Mutating a minibinder against a Spirochaetota MpsC domain protein

The target was the Na+-translocating membrane potential-generating system MpsC domain-containing protein from Spirochaetota.

Target sequence, possibly a single domain: MKSDAAQLMRVAEEVLKYFYIRGSRSVKVSYDFGEERSFCAVSAKDILLEAKDEAYLRHVFDGPVQPEIANYYGTLVGRRRDELEMELVGTMAELEDLQNEEGLGVVLVLSRREMEYRSAHKK

Starting minibinder: QEILEIFAEFTAIATEFLEEDGKYGTFTIHIEIFDEDDDDDDDDEEYIIIYVYDRFGIIIAALRLLIQ

Co-folded model of the target and the binder:
Amino acid sequence: MKSDAAQLMRVAEEVLKYFYIRGSRSVKVSYDFGEERSFCAVSAKDILLEAKDEAYLRHVFDGPVQPEIANYYGTLVGRRRDELEMELVGTMAELEDLQNEEGLGVVLVLSRREMEYRSAHKK
Amino acid sequence: QEILEIFAEFTAIATEFLEEDGKYGTFTIHIEIFDEDDDDDDDDEEYIIIYVYDRFGIIIAALRLLIQ
């Protein structure tokens, strides 16, 4: 439990850093930790992403989660966070929604299946 | 660099609430970075406020950091 939550929080931290680098000065991160799947939403109402940056984020989180790679790099994250790039964190969570609209700002919603639930329910 | 330390405190606050309340629930962490405007000099005085809210919108922790 703590490991799965810690990984989702690490992903949210990287996204928050990304928004800060893009000029945001006010970022909110909301978490919803559940039994089957946990979610986070990172929002920055004071910025908008260019189309290329939006496409980049969609690409980063488009692939499936790769548990073997995520577990290995997750154990290294606490040592040097600046070595984790967005592509690495993209292997740790799935994209649920990305909003990038004038007046509303940027919101990225990510999710991650709890590993205990996956093991217990199936096969 | 100081931003990385703030991210670490952000994570630590969230982890503490998860460990104490069991693992289920919703909470929000809001980080704002403020520049002091101007007045003159001292343009290095940025500060960060972090609030943690529970699912009902009640602040359950707050932290304020001065960044140099």
């Amino acid at each position: 439990m703590k490991s799965d939550a810690a990984q989702l929080m690490r992903v949210a931290e990287e996204v928050l850093k990304y928004f800060y680098i893009r000029g945001s000065r006010s970022v909110k991160v909301s978490y919803d930790f559940g039994e089957e799947r946990s979610f986070c939403a990172v929002s920055a109402k004071d910025i908008l992403l260019e189309a290329k940056d939006e496409a980049y984020l969609r690409h980063v989180f488009d692939g499936p989660v790769q548990p073997e790679i995520a577990n290995y790099y997750g154990t290294l994250v606490g040592r040097r966070r600046d070595e984790l790039e967005m592509e690495l964190v993209g292997t740790m969570a799935e994209l649920e929604d990305l909003q990038n609209e004038e007046g509303l700002g940027v919101v990225l919603v990510l999710s991650r299946r709890e590993m205990e639930y996956r093991s217990a329910h199936k096969k | 660099q100081e931003i990385l330390e703030i991210f670490a405190e952000f994570t630590a606050i969230a982890t503490e609430f998860l460990e104490e309340d069991g693992k289920y629930g919703t909470f929000t962490i809001h980080i704002e970075i403020f520049d002091e405007d101007d007045d003159d000099d001292d343009d290095d005085e940025e500060y960060i406020i972090i609030y943690v809210y529970d699912r009902f919108g009640i602040i359950i922790a707050a932290l304020r950091l001065l960044i140099q």

Nobody measured binding here, and every structure and outcome below is a computational prediction.

The first design combined I to S at position 31 with E to D at position 32. Benchmarked against the starting sequence, it ranked lower for predicted binding. Both positions lay in the binder's first strand, and serine generally suits a strand less well than isoleucine. Neither sequence could be placed reliably on the target, though, so contacts could not explain the drop. The start remained the parent, meaning the best design so far and the one mutated next.

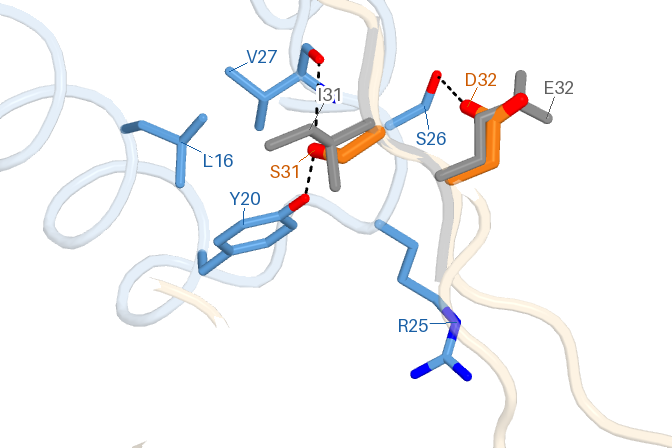
I to S at position 31 and E to D at position 32 near target L16, Y20 and V27, with old side chains gray, new ones orange and target residues blue. Only one of the repeated predictions is pictured each time, with dashes for its possible hydrogen bonds; the text counts only contacts that most of the models share.

Following A to M at position 8 and K to M at position 23, predicted binding was essentially unaltered. With methionines in the first helix and the loop after it, the binder still had no dependable placement, and neither was kept.

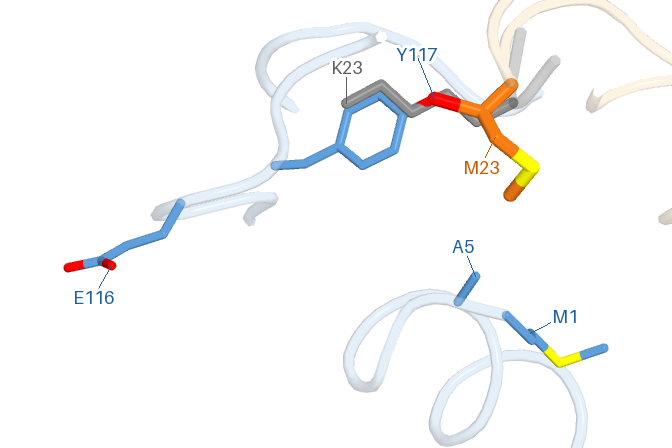
K to M at position 23, with target M1, A5, E116 and Y117.

For this binder, Y to F at position 24 was predicted to be about binding-neutral. Removing the hydroxyl from this loop residue left the docking uncertain, and the parent kept its tyrosine.

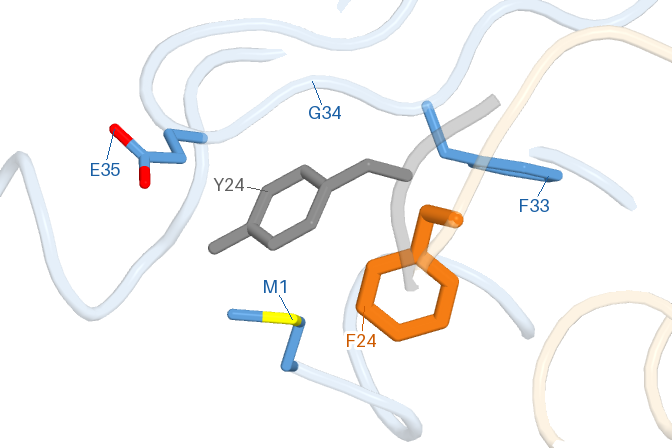
Y to F at position 24, with target F33, G34 and E35.

On a quick pass, I to M at position 29 with I to Q at position 31 seemed to hurt predicted binding. There were no trustworthy contacts to compare, but losing two branched, hydrophobic residues may have weakened the first strand. Both mutations were dropped.

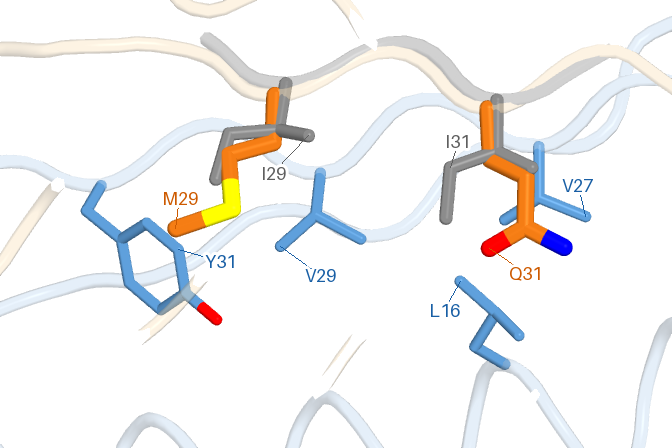
I to M at position 29 and I to Q at position 31, with target L16, V27, V29 and Y31.

Set against the parent, T to R at position 26 ranked higher for predicted binding. The binder now had a credible position on the target, with R26 in its first strand lying against target D32. A long, positive side chain plausibly suited that acidic neighbor, although the model showed packing and no salt bridge. This design became the parent.

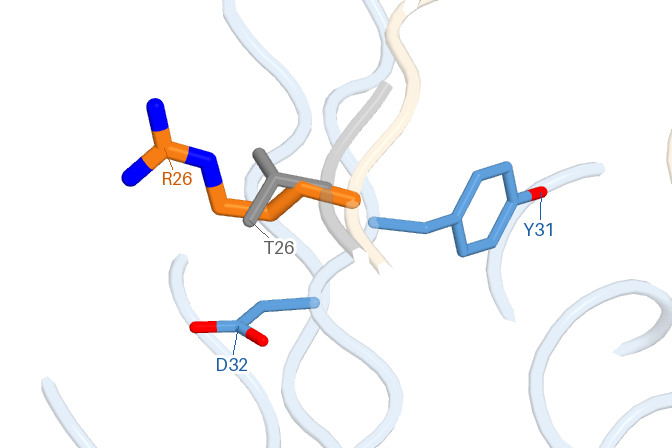
T to R at position 26, with target Y31 and D32.

After L to Y at position 4 and F to A at position 27, modelled binding was reduced. In the parent, binder L4 had reached from the helix to target K17, while binder F27 had rested against target M9, Y31 and F33 and hydrogen-bonded backbone to backbone with that Y31. The mutant no longer docked convincingly and was discarded. Stripping a ring from a hydrophobic patch was a likely cause, but the larger residue at position 4 could also have contributed.

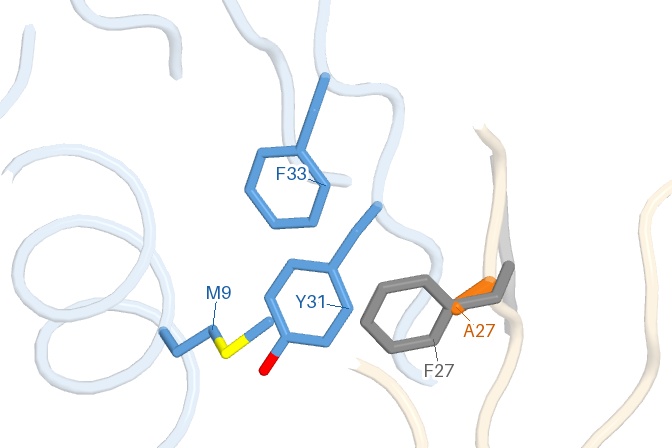
F to A at position 27, with target M9, Y31 and F33.

In this binder, R to E at position 26 hindered predicted binding. The arginine had touched target D32, whereas with glutamate the placement became uncertain again. Repulsion between acids would fit, and since threonine had also done less well than arginine, a positive charge appeared useful here. Binder R26 stayed.

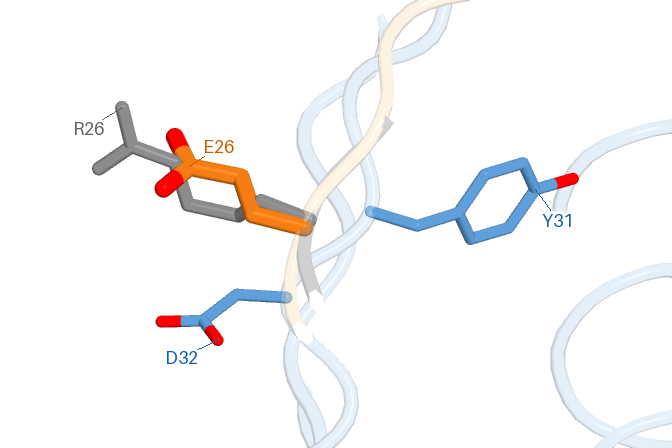
R to E at position 26, with target Y31 and D32.

A quick look at I to L at both positions 31 and 50 suggested a gain in predicted binding. Binder L31 kept the backbone hydrogen bond to target V27 and added packing against target L16, which its different branching may have brought within reach. Position 50, in the second strand, had no lasting target contact before or after. That made position 31 the likelier contributor, though the two were not separated. Both leucines were carried forward.

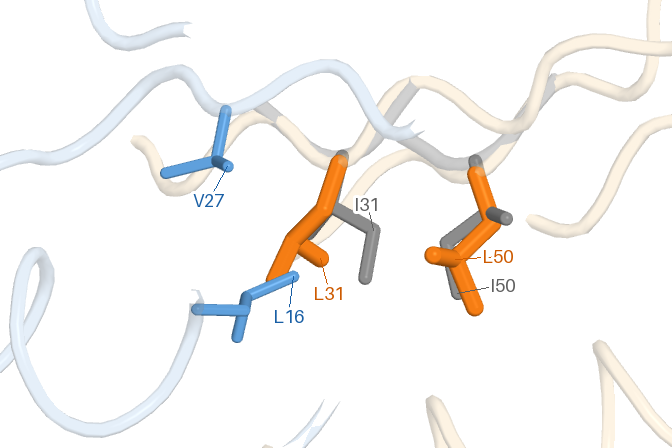
I to L at positions 31 and 50, with target L16 and V27.

Compared with the parent, the design with F to I at position 27 and L to Y at position 31 ranked far lower for predicted binding. Binder F27 had lain against target Y31 and F33, and binder L31 against target L16, but the mutant had no reliable binding mode. Isoleucine may have been a poor substitute for a flat ring, tyrosine may have been too bulky or polar for the leucine's site, or both. Neither was retained.

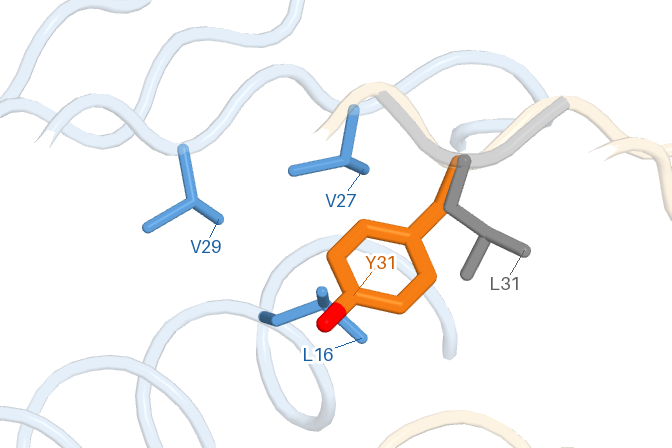
L to Y at position 31, with target L16, V27 and V29.

Following T to Y at position 15, predicted binding was enhanced. In the binder's helix, threonine had touched only target M9, while tyrosine spread across target M1, A5, M9 and F33. One turn away, binder T11 also gained contact with target Y31. The large ring probably covered hydrophobic surface that threonine could not reach, and this design became the parent.

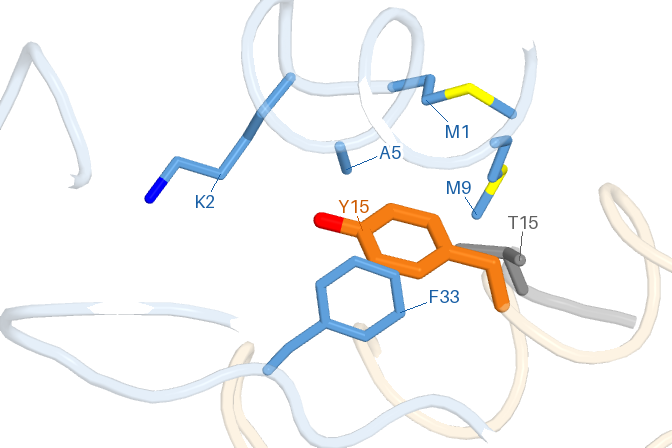
T to Y at position 15, with target M1, A5, M9 and F33.

For this binder, Y to K at position 24, G to P at position 25 and H to E at position 30 together helped predicted binding. In the loop, binder Y24 had touched target G34 and E35, while K24 lay along target F33 and G34 and formed a salt bridge with target E114. Binder P25 kept glycine's backbone hydrogen bond to target F33 and added packing there, perhaps also stiffening the loop. In the strand, binder E30 lost histidine's hydrogen bond to target S26 but stayed against target K28, whose charge it may have complemented. All three were carried forward, with their separate effects unknown.

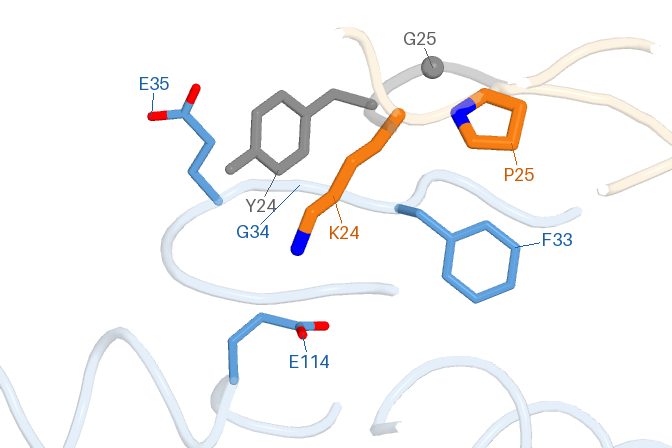
Y to K at position 24 and G to P at position 25, with target F33, G34, E35 and E114.

At a glance, F to Y at position 27 seemed binding-neutral in the model. Tyrosine preserved the backbone bond to target Y31 and the packing against target Y31 and F33, suggesting that either ring could serve. Binder E32 also picked up packing and a hydrogen bond with target S26, without evident benefit. The parent was unchanged.

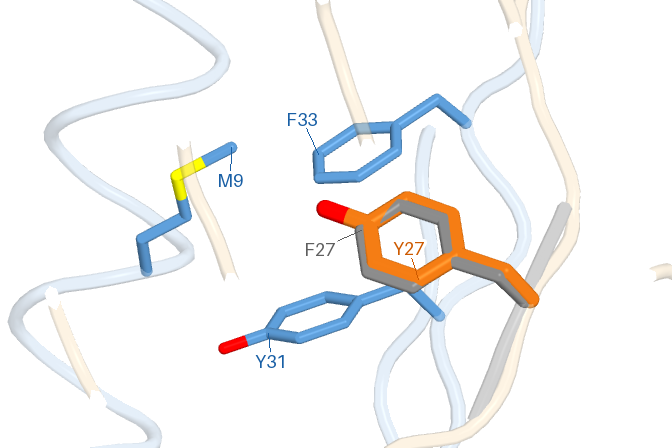
F to Y at position 27, with target M9, Y31 and F33.

Benchmarked against the parent, I to V at position 29 ranked about equally for predicted binding. Both residues paired with target V29 through the backbone, which a smaller strand-friendly side chain would be expected to preserve. Binder L4 lost contact with target E13 at no apparent cost. Isoleucine stayed.

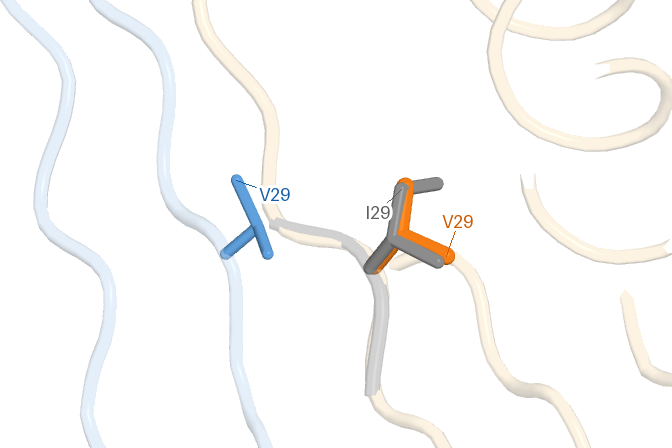
I to V at position 29, with target V29.

After E to N at position 32, computed binding was much the same. The glutamate had only grazed target R25 and S26, whereas asparagine hydrogen-bonded to that serine. Such a bond may gain little over bonding to water, and the mutation was not kept.

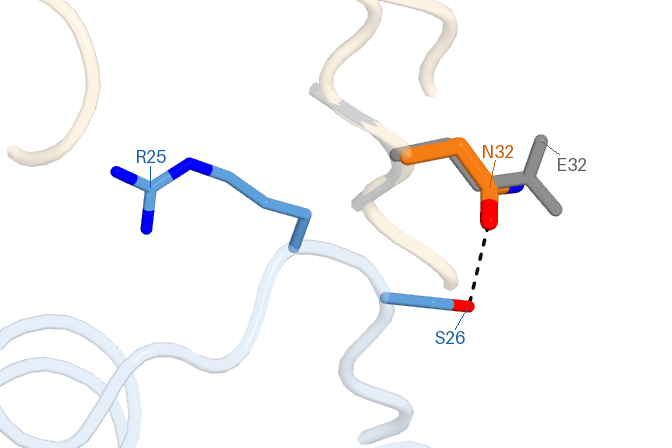
E to N at position 32, with target R25 and S26.

In this binder, D to P at position 35 was roughly neutral for predicted binding. Neither residue engaged the target steadily from this loop, which probably explained the indifference. The contact between binder L4 and target E13 dropped out, and the parent was retained.

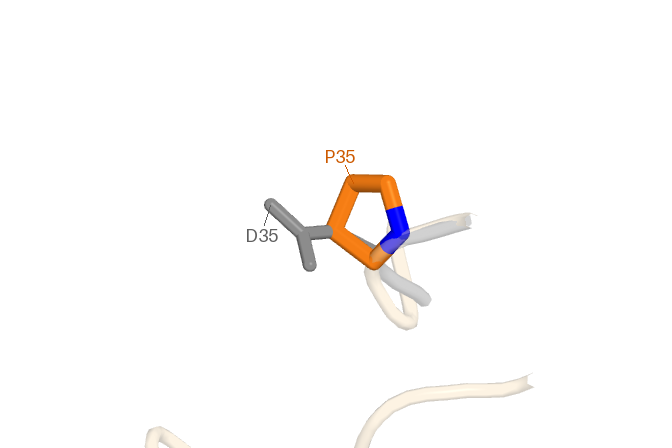
D to P at position 35, with no target residue near enough to draw.

A quick pass on I to L at position 6 with I to V at position 67 suggested that they hurt predicted binding. These positions, in the first helix and third strand, had no persistent target contact in either version, so the interface offered no explanation. The binder's own packing may have suffered. Both were dropped.

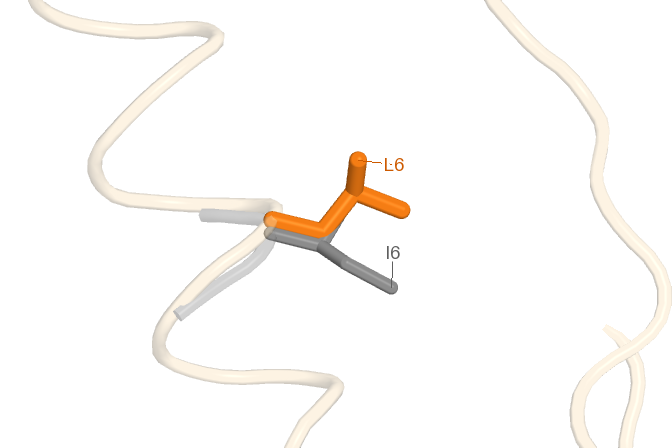
I to L at position 6, with no target residue near enough to draw.

Against the parent, E to A at position 9 ranked about level for predicted binding. This helix position made no stable target contact with either side chain, and losing the contact between binder L4 and target E13 again mattered little. The alanine was not adopted.

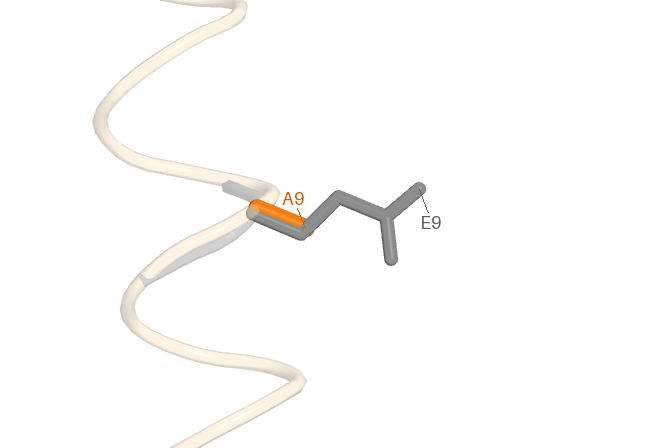
E to A at position 9, with no target residue near enough to draw.

The best design overall came from the triple mutation at positions 24, 25 and 30. It differed from the start by Y15, K24, P25, R26, E30, L31 and L50, ranked far higher for predicted binding, and had a confidently modelled interface.

Final sequence: QEILEIFAEFTAIAYEFLEEDGKKPRFTIELEIFDEDDDDDDDDEEYIILYVYDRFGIIIAALRLLIQ

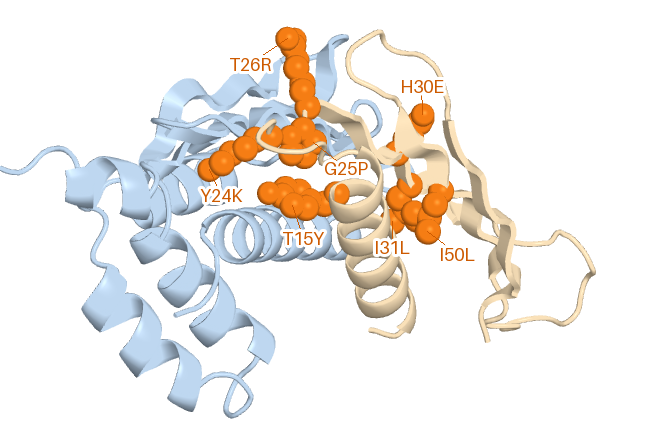
The whole final complex, with the target pale blue, the binder pale orange and side chains that differ from the start as orange spheres.

Overall, the predictions favored a binder strand paired along the target's strand, with binder P25, F27, I29, L31 and I33 making backbone hydrogen bonds to target F33, Y31, V29, V27 and R25, respectively. The binder's helix packed alongside, with F7 against target E13, L16 and V29, T11 against target M9 and Y31, and Y15 against target A5, M9 and F33.

The clearest side-chain preferences, each from a single mutation, were a large aromatic at binder position 15 and arginine at 26, beside target D32. Position 27 accepted phenylalanine or tyrosine, and 29 isoleucine or valine. Leucine at 31 against target L16, lysine at 24 near target E114, proline at 25 and glutamate at 30 near target K28 were favored only as parts of combinations. The predictions argued against an acid at binder position 26 and, less cleanly because the mutations came in pairs, against losing the ring at 27, putting a polar or bulky residue at 31, or assuming that hydrophobic positions outside the interface were free to change.